The target is a DUF4440 domain-containing protein from Bacteroidota. Its binding site spans a helix, several strands and neighbouring loops, mixing aromatic and aliphatic side chains with polar and acidic ones.

Target sequence: MKQYLLPLIMITLLFTGSATSTRAQKPSQAITQTILALDSLFWTSYNQCDSERMKQFVSDDVEFYHDKGGITLGKEKFLSSIKNNLCSNKEYRVRREAVKGTIHVYPLYNADQAYGAIISGDHYFYEHEKGKKEQLAGLAKFSNLWLLQNGTWRMARVLSYDHGPAPLPQLQKRP

The starting binder, a 113-residue nanobody: QVQLVESGGGLVQPGRSLRLSCAASGYIFFMQKRAWYRQAPGKQRELVASIKYYGRTDYADSVKGRFTISRDNGKNTVYLQMNSLKPEDTAVYYCNVGPGRYWGQGTQVTVSS

This is the structural model for those sequences.
Amino acid sequence: MKQYLLPLIMITLLFTGSATSTRAQKPSQAITQTILALDSLFWTSYNQCDSERMKQFVSDDVEFYHDKGGITLGKEKFLSSIKNNLCSNKEYRVRREAVKGTIHVYPLYNADQAYGAIISGDHYFYEHEKGKKEQLAGLAKFSNLWLLQNGTWRMARVLSYDHGPAPLPQLQKRP
Amino acid sequence: QVQLVESGGGLVQPGRSLRLSCAASGYIFFMQKRAWYRQAPGKQRELVASIKYYGRTDYADSVKGRFTISRDNGKNTVYLQMNSLKPEDTAVYYCNVGPGRYWGQGTQVTVSS
């Protein structure tokens, strides 16, 4: 038997084991990972006050419902309220952080066709006044609807509710 | 545009009370702190009281136990109840949404001595 064929057989066995171990994702798991990534990217852009990047994630007809802040309708008002009323202030910033272990994603189907997903959980809000240490400002619940529109995921309904003071927060190290 | 309008100032005798109101119009980011500042003639503007959107308050030492800040989210209004007024409380009182963002025009409080 040629020495070349023995190494190929060993590589083939490892490849077969590796192929079976890559574990094909279910369609709902792929959507879940996509929505988790999009949620993270959106809130990173929010925390950075990057209105141009936030714009890429938001539908034209977005609706924002806040139990302490009221209702904001439409992409322009949604983005301009953040830009003009928060991000233009050089003395004050807000940082949003999702609470690990509370986040769930619920894909939405019409028959076999995914058309959206809901992401929900709890989130912290930190505030930072210039020249002061960042402080945990509050805890709330969120439920956000993402819709798949012409091959692109966009956030269409934003719900932030049950706003109150945070209980004693558990310190959690972040990557 | 956000506009803040103070009311309730006036001339009072020492030991009396006043209640200031600050009505806001326009959109305010909900988490921004509401505050009252004051400025006496020849002095720097100073923080008097502040209130967070979920109710936590902070006070200047000179007013603790005498002044109370509160808010009515339904009316988009912030109040300063000023009890046991002293001549040293004489100042123009300013409503603020901040830090440093929106200011009212001020309301005069004079405590005659």

Numbering runs sequentially along each chain, not by an antibody scheme. All structures and binding effects here are computed predictions, not experimental findings.

In the starting model, the binder's first recognition loop, CDR1, stretched from the target's helix at Asn85 and Leu86 to its strand residues His66 and Tyr92. CDR2 lay against target Glu127, Ala137 and His163, while CDR3 reached target Ser88, Asn89 and Tyr92.

## Round 1: K33P and P99L

Following K33P and P99L, the binder was predicted to bind more strongly. In CDR1, Pro33 traded lysine's salt bridge with target Glu129 for contact with target Tyr92. In CDR3, Leu99 kept proline's contacts with target Tyr92 and Glu129 and added Glu91, while the neighbouring Gly98 backbone gained a hydrogen bond to target Asn89. Nonpolar packing around the tyrosine may have outweighed the lost charge pair. Both mutations were carried forward.

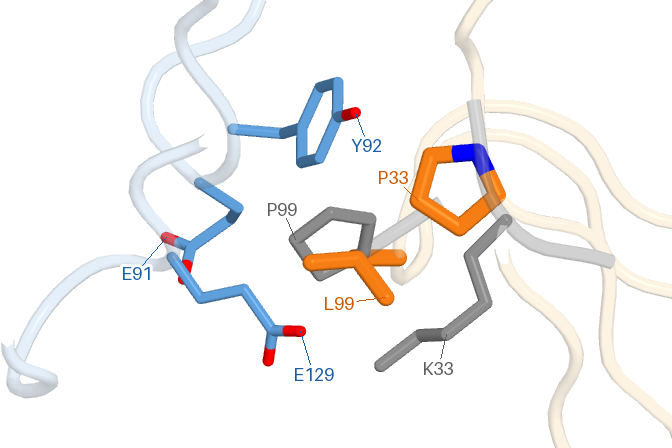
P99L and K33P, with old side chains in gray, new ones in orange, and target Glu91, Tyr92 and Glu129 in blue. Only one of the repeated predictions is pictured each time, with dashes for its possible hydrogen bonds; the description keeps to bonds found in a majority of the models.

## Round 2: F30Y, P33E and Y53R

On this prediction, F30Y, P33E and Y53R would make binding much weaker. Binder Phe30 and Tyr53 had rested against target His66, and Pro33 against target Tyr92. The variant could not be placed reliably, so no new contacts explain the loss. It was dropped.

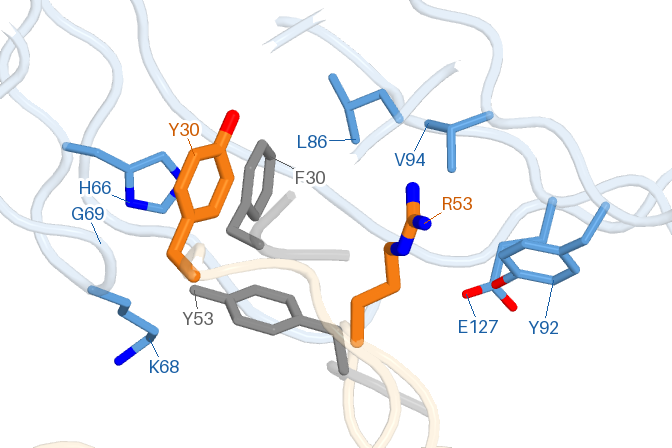
F30Y and Y53R near target His66, Tyr92 and Glu127.

## Round 3: Y27W, F29S and R56H

The binder was altered by Y27W, F29S and R56H, and its modelled grip stayed about the same. Trp27 covered target Ser81 and Asn85 as tyrosine had, but the small Ser29 lost target Leu86. In CDR2, His56 gave up arginine's salt bridge to target Glu127 and hydrogen bond to Gln135. New contacts from binder Phe30 to target Phe64 and Gly69 may have compensated. The running best was unchanged.

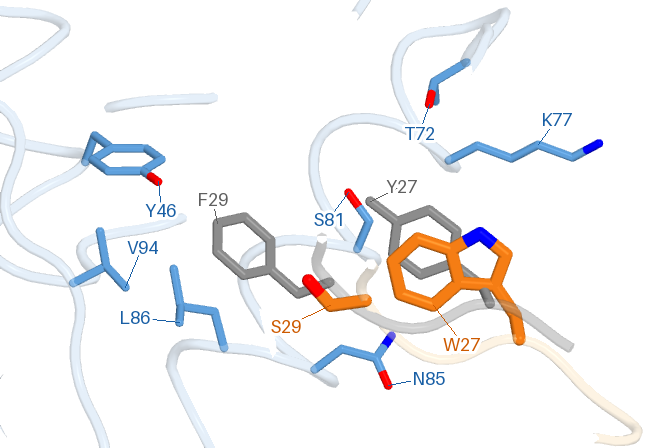
Y27W and F29S near target Ser81, Asn85 and Leu86.

## Round 4: P33Y and Y54M

The thing to know about P33Y and Y54M is that they greatly weakened the predicted interaction. Binder Pro33 had sat against target Tyr92, while Tyr54 had covered target Ala137, Gly138 and His163 through Pro165, hydrogen bonding to His163. With no trustworthy model of the new complex, the cause remained open. Neither was kept.

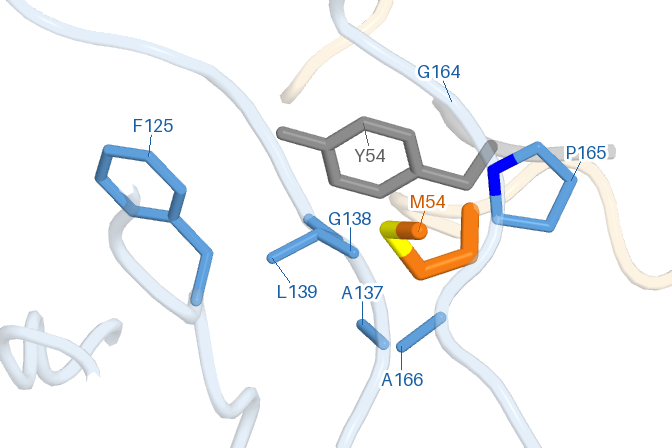
Y54M, laid onto the earlier design's pose, near target Phe125, Ala137 and Pro165.

## Round 5: I28T and F30M

After I28T and F30M, the binder was expected to hold on about as tightly as the running best. Thr28 made a backbone hydrogen bond to target Asn85, which isoleucine had only grazed. The flexible Met30 kept target His66 and exchanged His163 for Lys68 and Gly69. Losses elsewhere, including binder Tyr54's hydrogen bond, may have offset the gains. The pair was set aside.

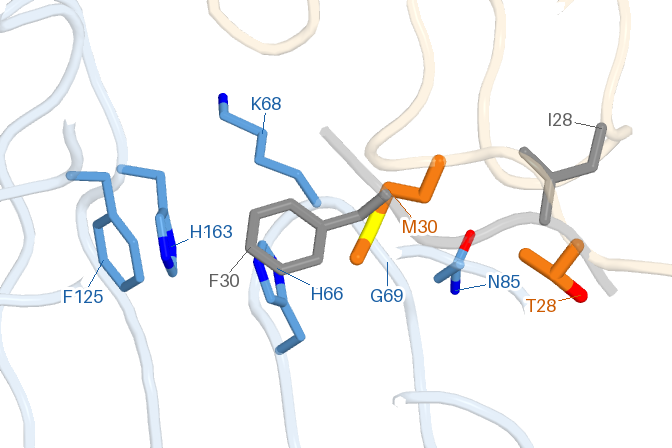
F30M and I28T near target His66, Lys68, Gly69 and Asn85.

## Round 6: F29W and P33K

Following F29W and P33K, the binder was predicted to bind more weakly. One mutation enlarged a ring that had touched target Asn85 and Leu86; the other restored lysine where proline had met target Tyr92. The resulting pose was too uncertain to interpret, and both were discarded.

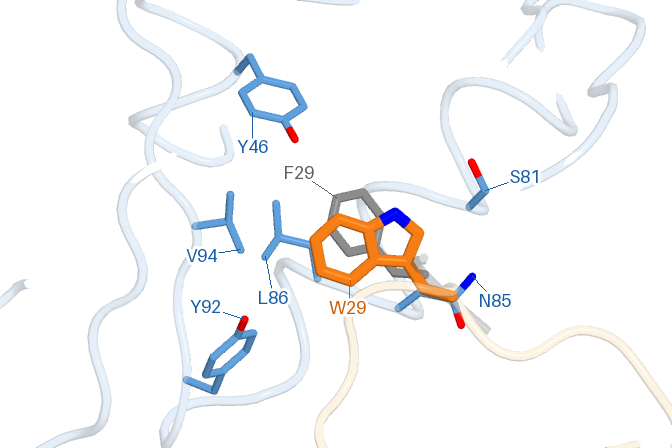
F29W near target Asn85, Leu86 and Tyr92.

## Round 7: I28N, F30Y and Y54F

On this prediction, I28N, F30Y and Y54F would make binding stronger. The binder shifted, with Tyr30 keeping target His66, leaving His163 and reaching Lys68, Gly69 and Asn85. Phe54, lacking tyrosine's hydroxyl, lost the hydrogen bond to target His163 but gained contact with Phe125, a plausible partner for a nonpolar ring. Binder Asn28, like isoleucine, made only glancing contacts. No single mutation could be credited, and all three joined the running best.

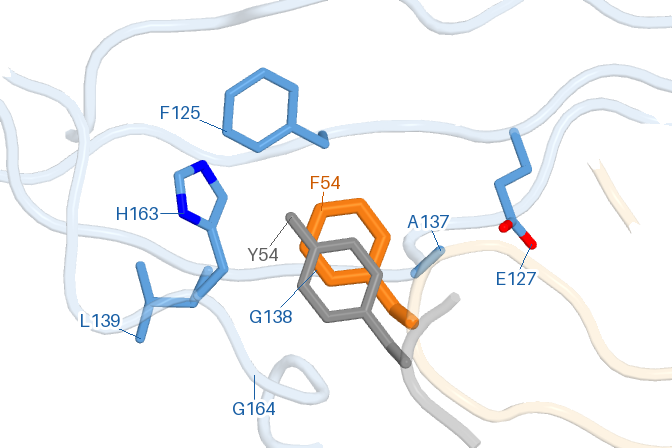
Y54F near target Phe125, Ala137, Gly138 and His163.

## Round 8: Q32L and K52A

The binder was altered by Q32L and K52A, which sharply loosened its computed grip. Gln32 had hydrogen bonded to target Asn89 and the Asn85 backbone, whereas leucine simply leaned on target Tyr92. In CDR2, Ala52 lost lysine's salt bridge to target Glu129 and scarcely reached Glu127. Removing these well-matched polar groups probably caused the decline, and the variant was dropped.

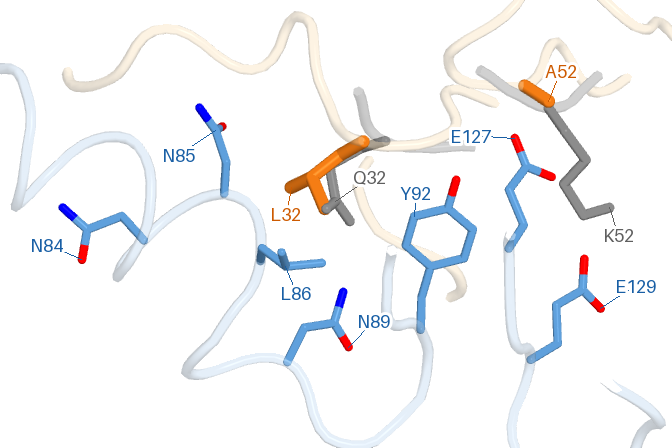
Q32L and K52A near target Asn85, Asn89, Glu127 and Glu129.

## Round 9: Y27P and P33A

The thing to know about Y27P and P33A is that they weakened the modelled interaction. Binder Tyr27 had hydrogen bonded to target Asn85 and the Ser81 backbone; proline, which cannot donate a hydrogen bond, kept only contact with Asn84. Binder Ala33 hardly reached target Tyr92. Both replacements seemed to leave target surface uncovered, and neither was retained.

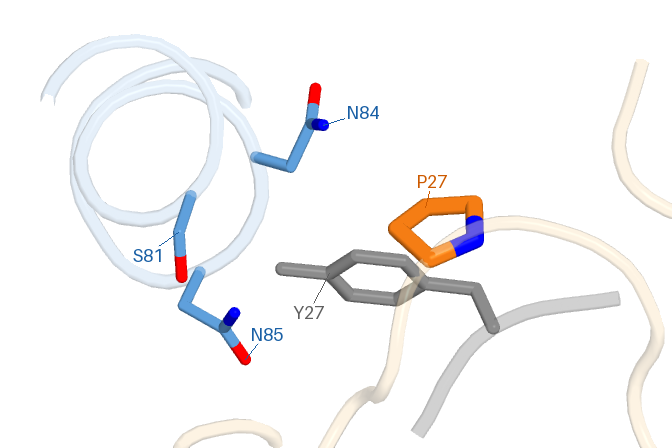
Y27P near target Ser81, Asn84 and Asn85.

## Round 10: Y27N and M31Y

After Y27N and M31Y, the binder was expected to hold on more loosely than the running best. Asn27 merely brushed the target helix, perhaps too short to reproduce tyrosine's hydrogen bonds. Binder Met31 had touched target Asn85, Leu86 and Val94, but the stiffer Tyr31 kept only Leu86. Both mutations were left behind.

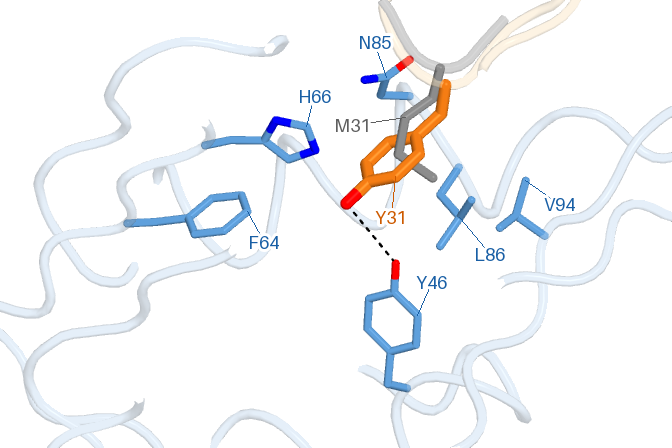
M31Y near target Asn85, Leu86 and Val94.

## Round 11: M31F

Following M31F alone, the binder was predicted to bind more weakly. The ring kept target Asn85 but exchanged Leu86 and Val94 for His66 and Gly69. Binder Tyr53 also lost its backbone hydrogen bond to target Glu127, suggesting that, in this setting, fitting the ring disturbed CDR2. The running best kept methionine.

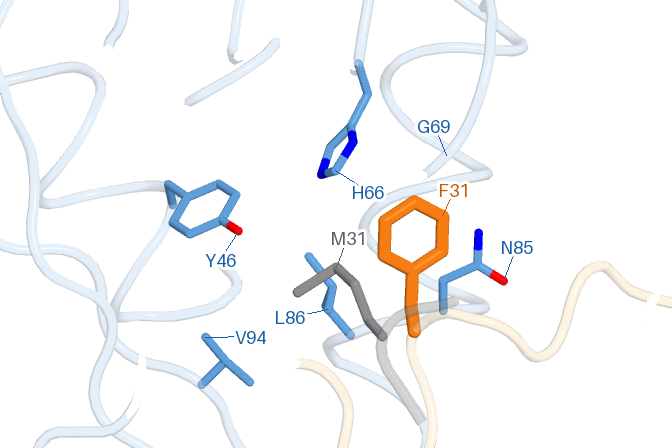
M31F near target His66, Gly69, Leu86 and Val94.

## Round 12: Y53M

On this prediction, Y53M would make binding stronger. In CDR2, Tyr53 had hydrogen bonded to target His66, touched Val94 and made a backbone hydrogen bond to Glu127. Methionine only skimmed target Tyr92 and Val94, so the contacts do not explain the gain. The mutation was carried forward.

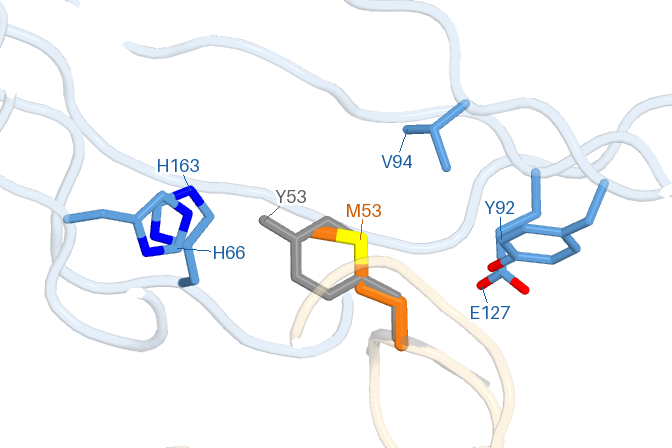
Y53M near target His66, Tyr92, Val94 and Glu127.

## Round 13: F29I and M31F

The binder was altered by F29I and M31F, and its modelled grip tightened. Binder position 29 went from grazing target Asn85 to having no consistent contact. Phe31 again left target Val94 for His66 and Gly69, but this time retained Leu86 as well as Asn85. Since M31F alone had hurt in round 11, Ile29, Met53 or both may have helped the binder accommodate the ring. Both mutations were kept.

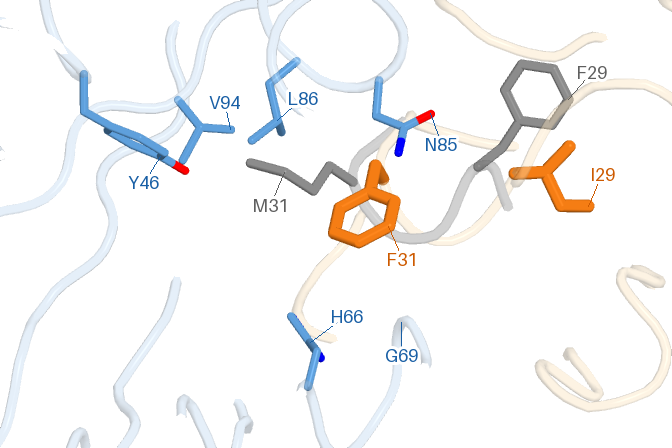
M31F and F29I near target His66, Gly69, Asn85 and Leu86.

## Round 14: R34M

The thing to know about R34M is that it left the predicted interaction essentially alone. Neither side chain at this CDR1 position steadily engaged the target, which probably explains the indifference, although binder Tyr27 lost a hydrogen bond to the target's Asn84 backbone. Arginine stayed.

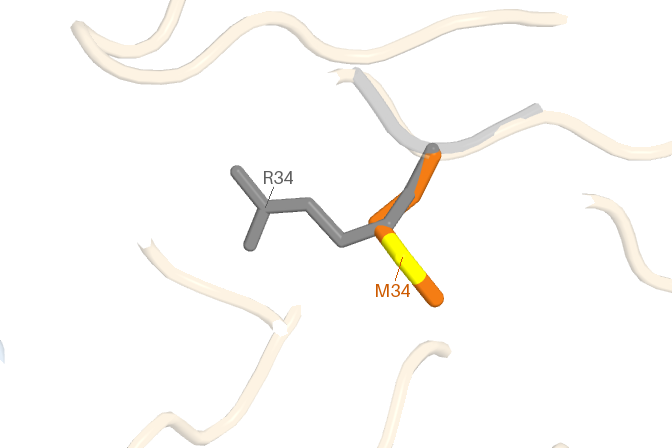
R34M, with no target residue close enough to be drawn.

## Round 15: Y30I, L99E and R101G

After Y30I, L99E and R101G, the binder was expected to hold on far more loosely than the running best. Ile30 kept target Gly69 but lost His66 and Lys68. In CDR3, Glu99 replaced leucine's packing with a negative charge near target Glu129, a likely repulsion. Gly101 surrendered arginine's contacts with target Ser88 and Asn89, and binder Gln32 lost its hydrogen bonds to target Asn85 and Asn89. All three mutations were discarded.

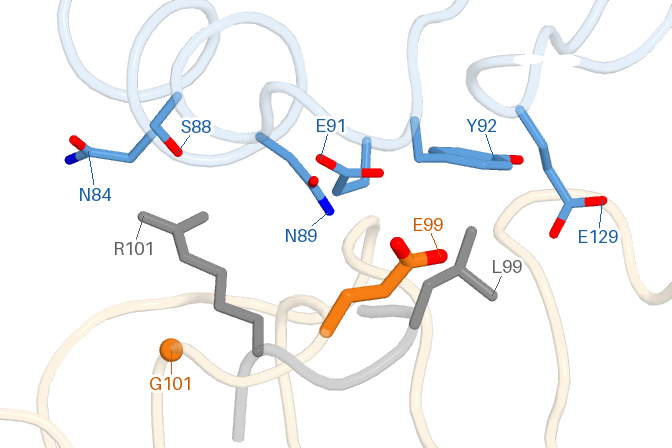
L99E and R101G near target Ser88, Asn89, Glu91 and Glu129.

## Round 16: Y30V and F31I

Following Y30V and F31I, the binder was predicted to bind much more weakly. Both CDR1 rings had lain against target His66, and neither replacement reached it. Val30 only brushed target Lys68 and Gly69, while Ile31 retained target Asn85 and Leu86. Short, branched side chains apparently could not span this surface, and the pair was dropped.

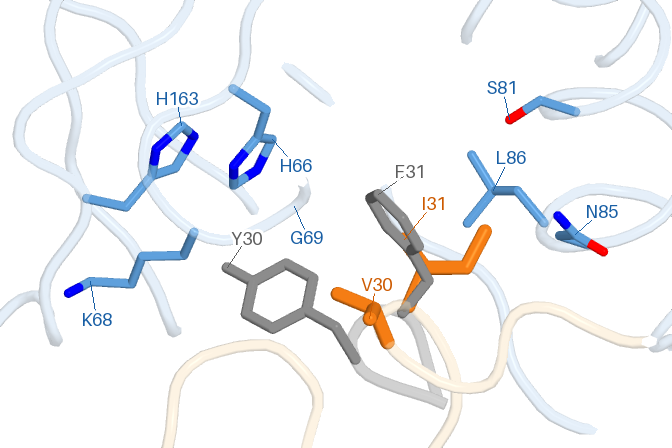
F31I and Y30V near target His66, Gly69, Asn85 and Leu86.

## What this target wants

The best design overall came from round 13, carrying I28N, F29I, F30Y, M31F, K33P, Y53M, Y54F and P99L. Its predicted binding was far better than the starting design's, and its interface was modelled with confidence.

Final sequence: QVQLVESGGGLVQPGRSLRLSCAASGYNIYFQPRAWYRQAPGKQRELVASIKMFGRTDYADSVKGRFTISRDNGKNTVYLQMNSLKPEDTAVYYCNVGLGRYWGQGTQVTVSS

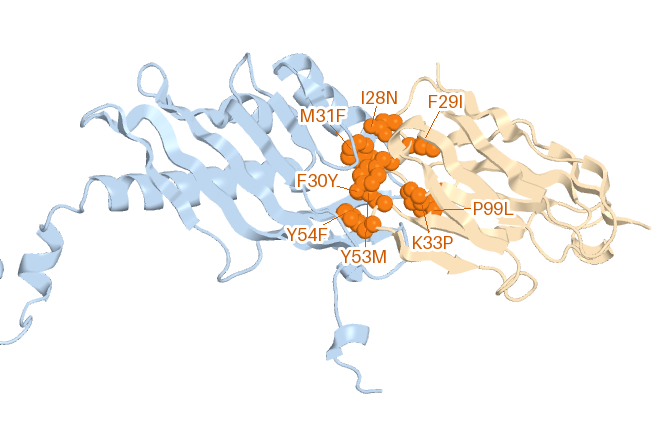
The final complex, with the target in pale blue, the binder in pale orange and side chains that differ from the start as orange spheres.

The predictions favor an aromatic CDR1: Tyr27 hydrogen bonding to the target helix, with Tyr30 and Phe31 covering target His66 and Gly69. Tryptophan at 27 and methionine at 30 appeared tolerable in earlier settings, and Phe31 featured in a gain only alongside Ile29 and Met53.

They also favor nonpolar binder residues over the strands, with Pro33 and Leu99 against target Tyr92, Met53 near target Val94, and Phe54 against target Phe125 and Ala137. Polar partners complete the interface: binder Gln32 for target Asn85 and Asn89, positively charged Lys52 for target Glu129, Arg56 for target Gln135, and Arg101 for target Ser88.

The models argue against small side chains at binder positions 27 and 30, replacing Pro33, stripping the polar groups from 32 and 52, and placing an acid at 99. Most mutations were tested in groups, so these preferences are inferences, and they may shift with the surrounding residues.